The target is an antitoxin VbhA family protein from Burkholderiaceae.

Target sequence: MAKKLNSTERQRELRERFRQADAISRLEGYEPDDFEEAQKERLIVGEITAEEFIAIMAAYAREGALGRMR

Starting nanobody binder (numbered sequentially, as is the target): QVQLVETGGGLVQTGGSLRLSCKASGRTSRISWMGWFRQAPGKERDFVAKISKLGSIITYADSVKGRFTISRDNASNMVYLLMNNLKPEDTAVYYCAAAFRPFGLDDIEKEFAYWGQGTQVTVSS

Folding the sequences together gives this model.
Amino acid sequence: MAKKLNSTERQRELRERFRQADAISRLEGYEPDDFEEAQKERLIVGEITAEEFIAIMAAYAREGALGRMR
Amino acid sequence: QVQLVETGGGLVQTGGSLRLSCKASGRTSRISWMGWFRQAPGKERDFVAKISKLGSIITYADSVKGRFTISRDNASNMVYLLMNNLKPEDTAVYYCAAAFRPFGLDDIEKEFAYWGQGTQVTVSS
Repeated sequence: MAKKLNSTERQRELRERFRQADAISRLEGYEPDDFEEAQKERLIVGEITAEEFIAIMAAYAREGALGRMR
Repeated sequence: QVQLVETGGGLVQTGGSLRLSCKASGRTSRISWMGWFRQAPGKERDFVAKISKLGSIITYADSVKGRFTISRDNASNMVYLLMNNLKPEDTAVYYCAAAFRPFGLDDIEKEFAYWGQGTQVTVSS
């Protein structure tokens, strides 16, 4: 971790946003995997930007490894 | 990779209707959310509508609520935008877009990773 970019308050906000978004996605059978959880943590602490996070998840989905649908 | 192709644009009179279609092809099994955006001449691209994979969650921009309907057919990998009661303000290039899912980030447009080339809709007085 090269530096801390997000405040404690911003980190709490991002965790809540992810919790709500995940709850919605779970209603449609999507379950985040360990890779996604790790990338969320990188965004939350500020290691990557939202744009980088979306790009990482898009590339991961191309490999067919993104989350499980129940 | 995912390819999105829009069809159904054209010229229509005020009060008229159009249905836009978007065909998704490629590795679509990981696409969960699809949406429509539009860009009028000289303006920023604006959100129009989005729909979840199972269709259980649909969101519209305030400017189109009650007039536009988004739907999808997962068997054919299609998403549609039925536009009724069209107004000159609806004139724009309409883009189909796709995302794995919204993650609850601030900028809705940035959550969409794949984009079509756009189809022109012109609403005449």

All structures and outcomes here are computed predictions, untested by experiment.

## Candidate 1

In the binder, Arg30 rests on target Ala61, Ser52 hydrogen-bonds to target Glu28, and Phe103 packs against target Phe18, Glu36, Phe53, Ile54 and Met57. Is R30W/S52T/F103M predicted to bind worse than the starting design, our first incumbent?

Result: No, about the same, so the incumbent stays. Trp30 adds target Ala65 and Thr52 keeps the hydrogen bond, but Met103 loses target Phe18 and Glu36. Gains and losses may cancel.

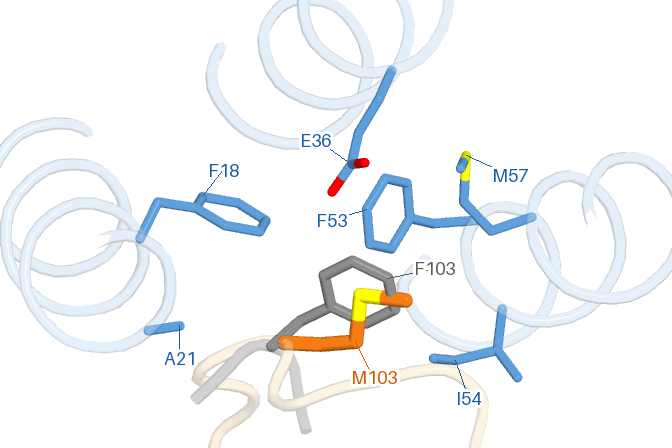
F103M near target Phe18, Phe53 and Met57, with the old side chain gray, the new one orange and target residues blue. Dashes in these pictures mark polar contacts in a single prediction; a bond that most other predictions lack is treated as absent in the text.

## Candidate 2

The backbone of binder Gly104 hydrogen-bonds to target Arg17. What does G104Y do to predicted affinity?

Result: Lowers it. No reliable binding pose emerges. The loop, in its present form, may not accommodate a ring here.

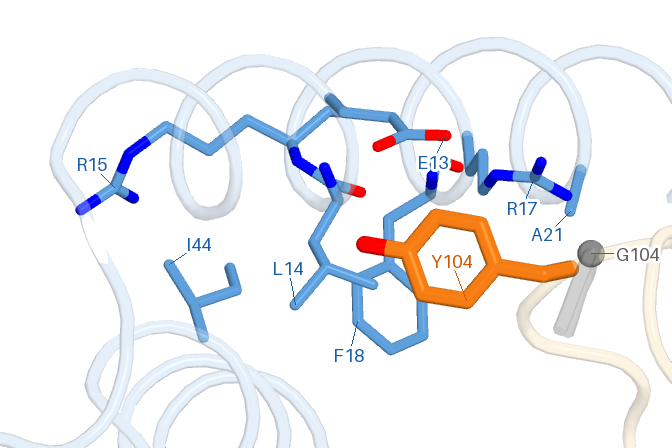
G104Y overlaid on the earlier pose, near target Arg17, Phe18 and Ala21.

## Candidate 3

Binder Leu54 grips target Glu28 through packing and a backbone hydrogen bond, while binder Lys110 forms a salt bridge with target Glu51. Pick the word for the predicted binding of L54R/K110I: stronger or weaker?

Result: Weaker. The complex cannot be modelled with confidence. Isoleucine cannot form the salt bridge, though either mutation could be responsible.

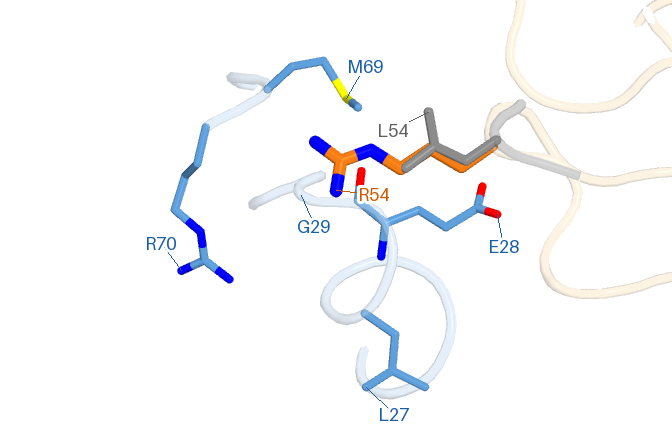
L54R overlaid on the earlier pose, near target Leu27 and Glu28.

## Candidate 4

Binder Phe100 lies against target Met57 and Ala61. If built, would F100Y be expected to beat the incumbent?

Result: Probably not; they would be even. Tyr100 adds packing and a hydrogen bond with target Tyr30, while binder Lys110 loses its packing on target Glu51, perhaps offsetting the gain.

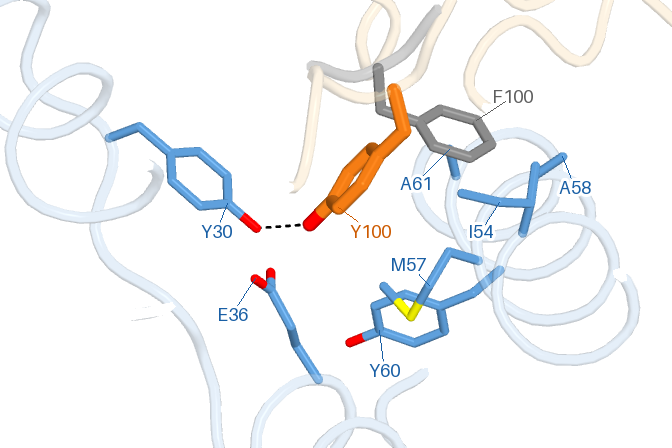
F100Y with target Tyr30, Met57 and Ala61.

## Candidate 5

Binder Lys53 bonds to target Glu28 through its backbone, and binder Phe103 occupies the patch around target Phe18 and Phe53. Where does the prediction put K53R/F103Y: stronger binder, weaker binder or no change?

Result: No change. Arg53 keeps the backbone bond, which needs no particular side chain. Tyr103 stays in the patch but loses target Glu36 and Ile54.

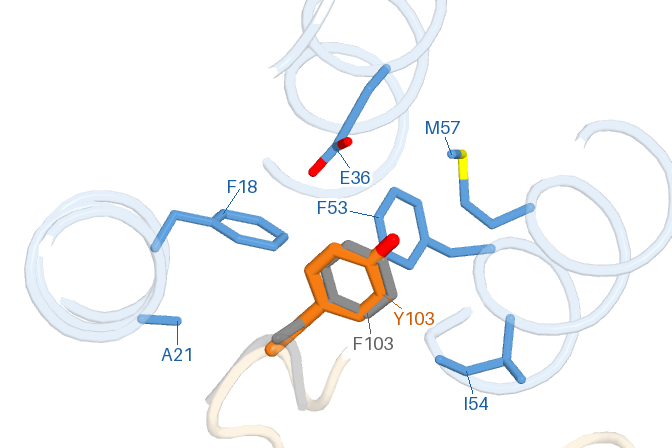
F103Y with target Phe18, Phe53 and Met57.

## Candidate 6

Binder Ser52 hydrogen-bonds to target Glu28, binder Pro102 grazes target Ala21 and Ser25, and binder Phe103 sits beside target Phe18 and Glu36. Is S52M/P102F/F103Y predicted to bind worse than the incumbent?

Result: No, better, and it becomes the incumbent. Met52 packs on target Ile24 and Glu28, and Tyr103 now hydrogen-bonds to target Glu36. Phe102 makes little contact, so any benefit from it may come through loop shape.

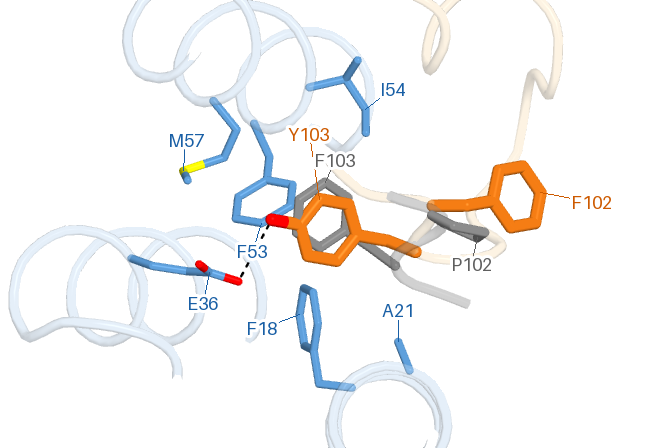
F103Y and P102F with target Phe18, Ala21, Glu36 and Phe53.

## Candidate 7

Binder Phe102 only brushes target Ala21, whereas binder Tyr103 packs around target Phe18 and bonds to target Glu36. What does F102P/Y103M do to predicted affinity?

Result: Lowers it. No dependable pose is found. Methionine lacks tyrosine's ring and hydroxyl, and proline restricts the backbone; either could matter.

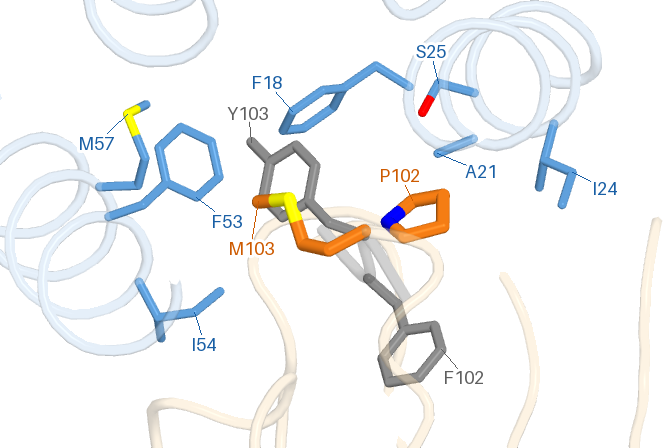
Y103M and F102P with target Phe18, Ala21 and Phe53.

## Candidate 8

Binder Met52 leans on target Ile24 and Glu28. Is the predicted binding of M52S stronger or weaker?

Result: Neither; about equal, and Met52 stays. Binder Ser52 and Ser56 both regain hydrogen bonds to target Glu28, apparently compensating for the lost packing. This suggests that Candidate 6 owed its gain mainly to the mutations at 102 and 103.

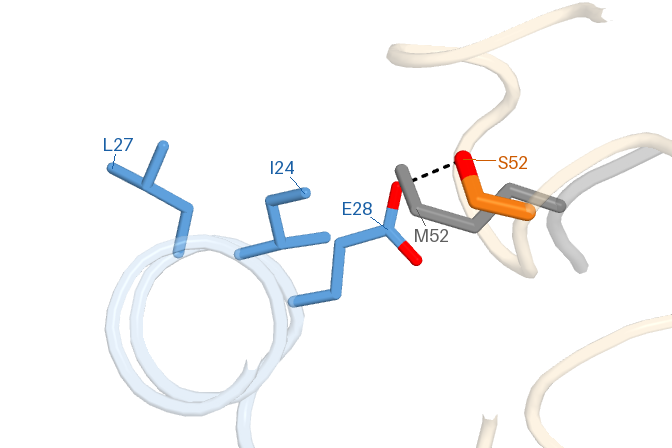
M52S with target Ile24, Leu27 and Glu28.

## Candidate 9

Binder Phe100 now packs on target Ala61, and binder Gly104 hardly reaches target Arg17. Would F100Y/G104L be expected to outperform the incumbent?

Result: Most likely yes, by a wide margin, and it takes over. Tyr100 adds target Ala58. Leu104 packs on target Gln20 and Ala21, and its backbone bonds to target Arg17. Broader packing may explain the gain. F100Y alone was neutral earlier, which hints at Leu104, but that was in a different loop sequence.

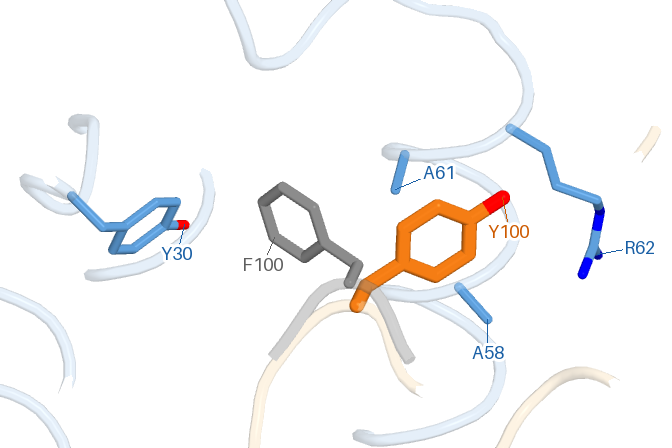
F100Y with target Ala58, Ala61 and Arg62.

## Candidate 10

Binder Arg30 touches target Leu66, binder Ile31 has no consistent partner, and binder Leu104 meets target Arg17, Gln20 and Ala21. Sort R30S/I31T/L104F by predicted binding: stronger, weaker or no change?

Result: Much weaker. Ser30 only skims target Ala65, and Thr31 finds no steady partner. Phe104 packs on target Ala21 and Ile24 but lacks the backbone bond to Arg17. Losses at either 30 or 104 could explain the drop.

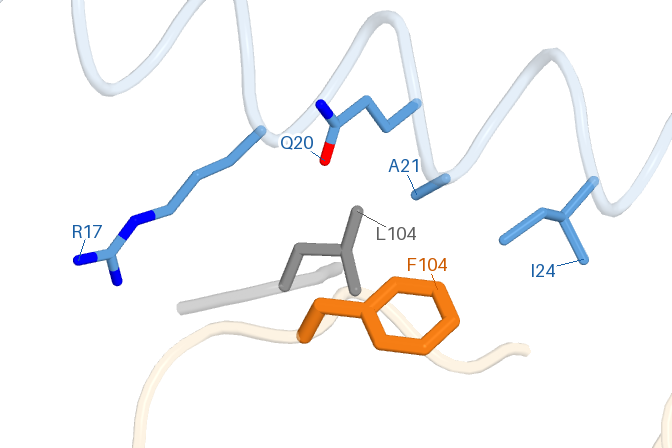
L104F with target Arg17, Gln20, Ala21 and Ile24.

## Candidate 11

Binder Leu104 still bonds to target Arg17 and packs on target Gln20 and Ala21. Is L104Y predicted to bind worse than the incumbent?

Result: No, better, and it is carried forward. Tyr104 keeps the backbone bond while packing on target Ala21 and Ile24. The same residue hurt in Candidate 2, so its value probably depends on the mutations adopted since.

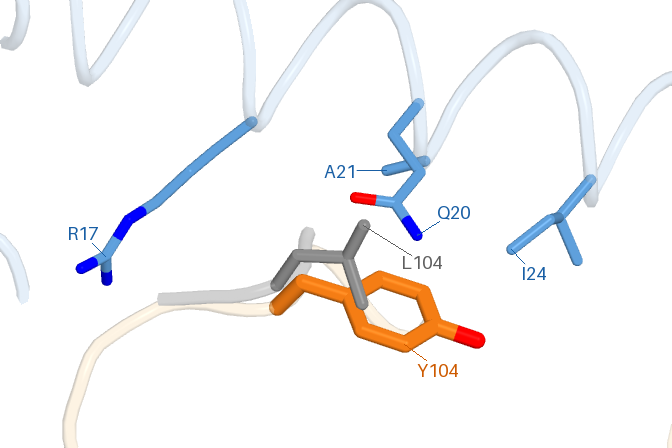
L104Y with target Arg17, Gln20, Ala21 and Ile24.

## Candidate 12

Binder Ile57 packs on target Leu27, and binder Tyr104 contacts target Arg17, Ala21 and Ile24. What does I57K/Y104D do to predicted affinity?

Result: Raises it, giving a new incumbent. Lys57 scarcely touches target Ile24, Asp104 keeps just the backbone bond to target Arg17, and binder Tyr103 regains its hydrogen bond to target Glu36. A negative charge may suit the nearby arginine, but with packing lost, the contacts do not fully explain the gain.

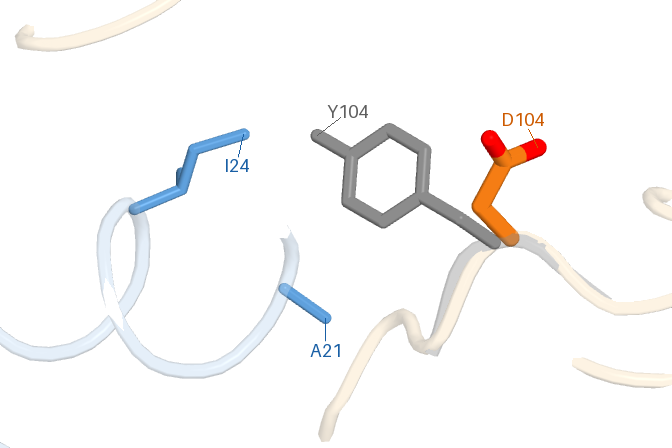
Y104D with target Ala21 and Ile24.

## Candidate 13

Binder Lys53 and Leu54 both offer backbone hydrogen bonds to target Glu28, and Leu54 also packs on it. Stronger or weaker: which describes the predicted binding of K53M/L54F?

Result: Far weaker. The binder finds no convincing placement. Although the bonds come from the backbone, the side chains may help shape the turn that presents them.

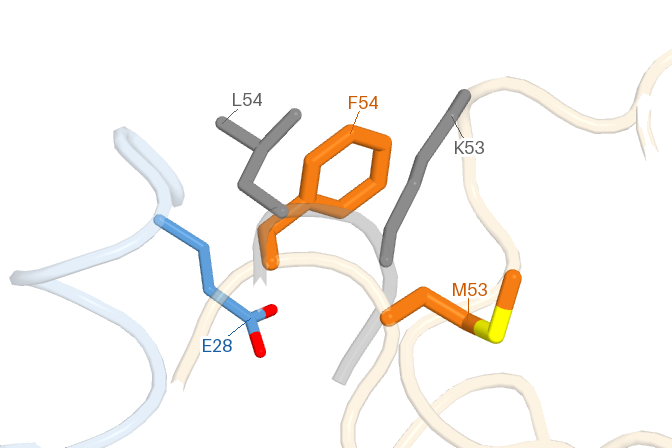
L54F and K53M with target Glu28.

## Candidate 14

The backbone of binder Gly55 bonds to target Glu28, and binder Asp106 forms salt bridges with target Arg10 and Arg17. If built, would G55A/D106S be expected to beat the incumbent?

Result: Probably not; it would fall far short. Ala55 loses the backbone bond, and Ser106 merely brushes target Glu51 and Ile54. Neutral serine cannot pair charges with the arginines, and alanine may strain a turn suited to glycine.

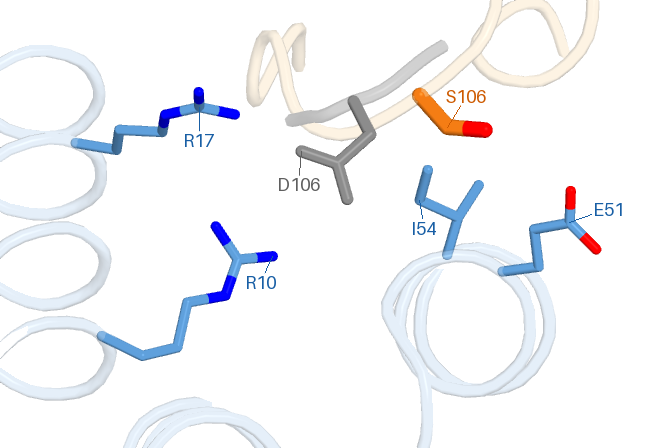
D106S with target Arg10, Arg17, Glu51 and Ile54.

## Candidate 15

Binder Tyr100 lies along target Ala58, Ala61 and Arg62. Which bin does the prediction give Y100R: stronger binder, weaker binder or no change?

Result: Weaker binder, by a lot. Arg100 gains a salt bridge with target Glu36 but keeps only Ala61 of its old partners, and binder Asp106 loses target Arg10. This stretch of helix seems to prefer an aromatic ring, even over a new charge pair.

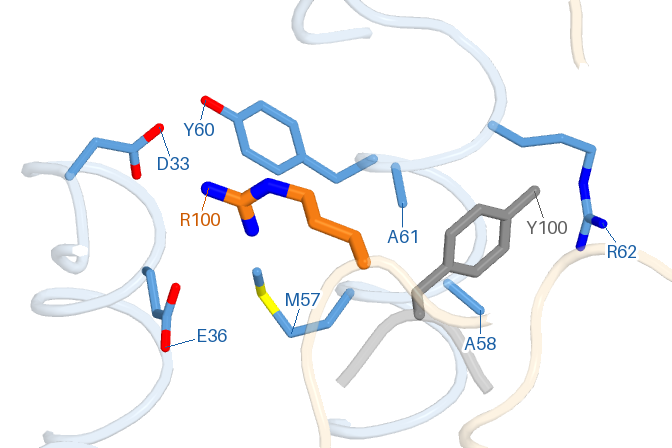
Y100R with target Glu36, Ala58, Ala61 and Arg62.

## Candidate 16

Binder Leu105 nestles among target Phe18, Leu43, Ala50, Phe53 and Ile54, and binder Lys110 pairs with target Glu51. Is L105Y/K110H predicted to bind worse than the incumbent?

Result: Yes, far worse. The modelled pose is unreliable. Tyrosine may be too large and polar for this hydrophobic pocket, and mostly neutral histidine is a poor substitute in a salt bridge.

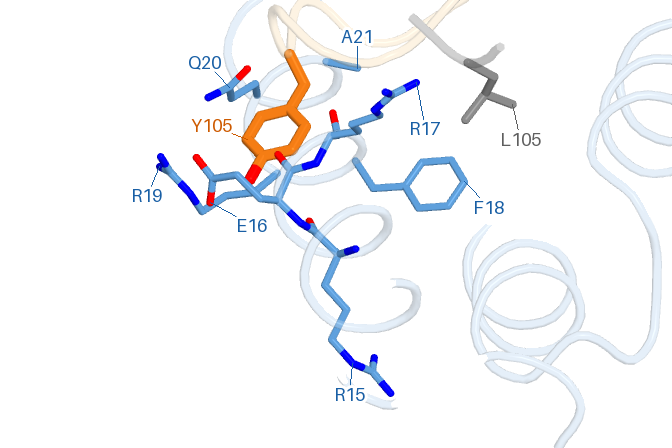
L105Y overlaid on the earlier pose, near target Arg17, Phe18 and Ala21.

## Candidate 17

Binder Met52 packs on target Ile24 and Glu28, and binder Leu54 packs on and bonds to that same glutamate. What does M52N/L54N do to predicted affinity?

Result: Lowers it sharply. Asn52 hydrogen-bonds to target Glu28, but Asn54 makes only glancing contact, and binder Gly55 and Ser56 lose their backbone bonds to the glutamate. Since polar serine was tolerated at 52, the loss of Leu54 is the likelier cause.

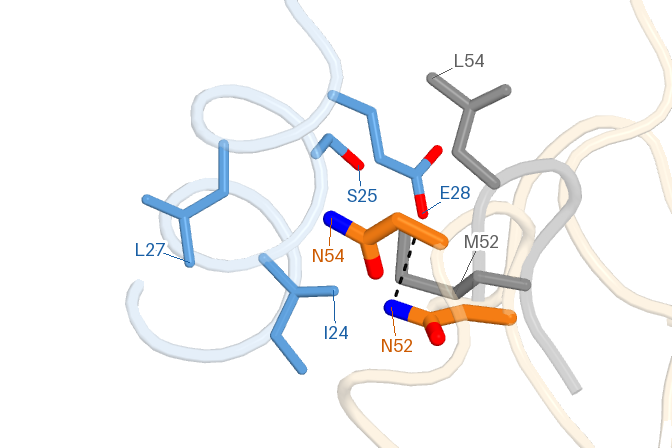
M52N and L54N with target Ile24, Leu27 and Glu28.

## Candidate 18

Binder Arg101 packs on target Tyr30 and Leu66, while binder Tyr103 and Leu105 share target Phe18, Phe53 and Ile54. Is the predicted binding of R101T/Y103G/L105F stronger or weaker?

Result: Much weaker. No credible pose results. Glycine removes a central ring, threonine shortens the reach at 101, and phenylalanine may crowd the pocket; their effects cannot be separated.

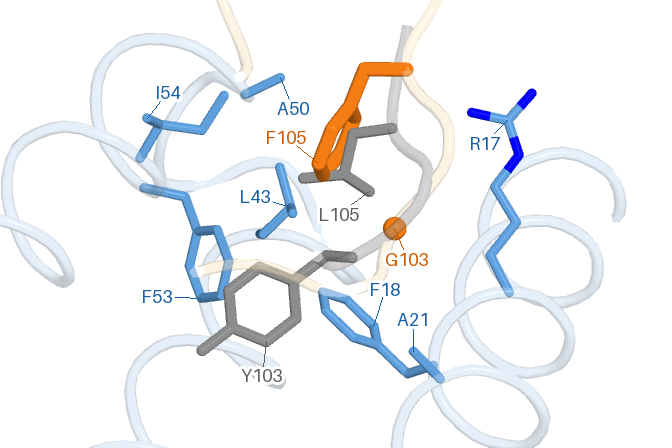
L105F and Y103G with target Phe18, Leu43, Phe53 and Ile54.

## Candidate 19

Binder Leu54 holds target Glu28, and binder Leu105 fills the pocket by target Phe18 and Leu43. Would L54P/L105M be expected to bind better than the incumbent?

Result: Probably not; it would trail badly. The binder's placement is uncertain. Proline has no backbone NH to donate to the glutamate, and flexible methionine may fit the pocket less well.

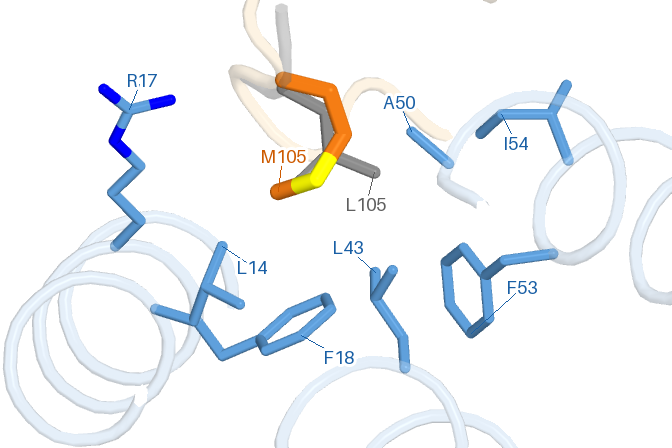
L105M with target Phe18, Leu43, Ala50 and Phe53.

## What the target wants

The best design is Candidate 12, which carries S52M/I57K/F100Y/P102F/F103Y/G104D. It has a confidently modelled interface and is predicted to bind far better than the start.

Final sequence: QVQLVETGGGLVQTGGSLRLSCKASGRTSRISWMGWFRQAPGKERDFVAKIMKLGSKITYADSVKGRFTISRDNASNMVYLLMNNLKPEDTAVYYCAAAYRFYDLDDIEKEFAYWGQGTQVTVSS

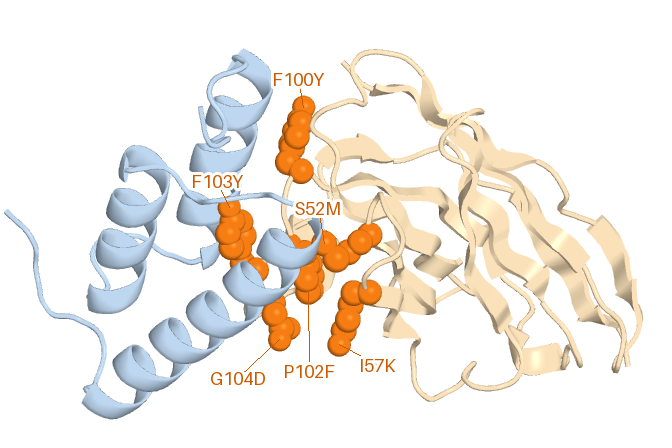
The final complex, with the target pale blue, the binder pale orange and side chains that differ from the start as orange spheres.

In the binder's CDR3 loop, the predictions favor Tyr103 and Leu105 against the hydrophobic patch around target Phe18, Phe53 and Ile54, with the tyrosine hydroxyl reaching target Glu36. They favor an aromatic ring at binder position 100, beside target Ala61, and retain Phe102 despite its slight contact. Binder position 104 accepts quite different side chains, depending on its neighbors, and every improvement there includes the backbone bond to target Arg17. Complementary charges flank the patch: binder Asp106 for target Arg10 and Arg17, and binder Lys110 for target Glu51.

In CDR2, the predictions favor preserving the backbone of binder residues 53 to 56 around target Glu28, including Leu54 and Gly55. Binder position 52 can take methionine or serine.

They disfavor arginine at binder position 100. Every candidate replacing binder Leu54, Gly55, Leu105, Asp106 or Lys110 also lost ground, but always with multiple mutations, so these residues are best kept even though their separate contributions remain uncertain.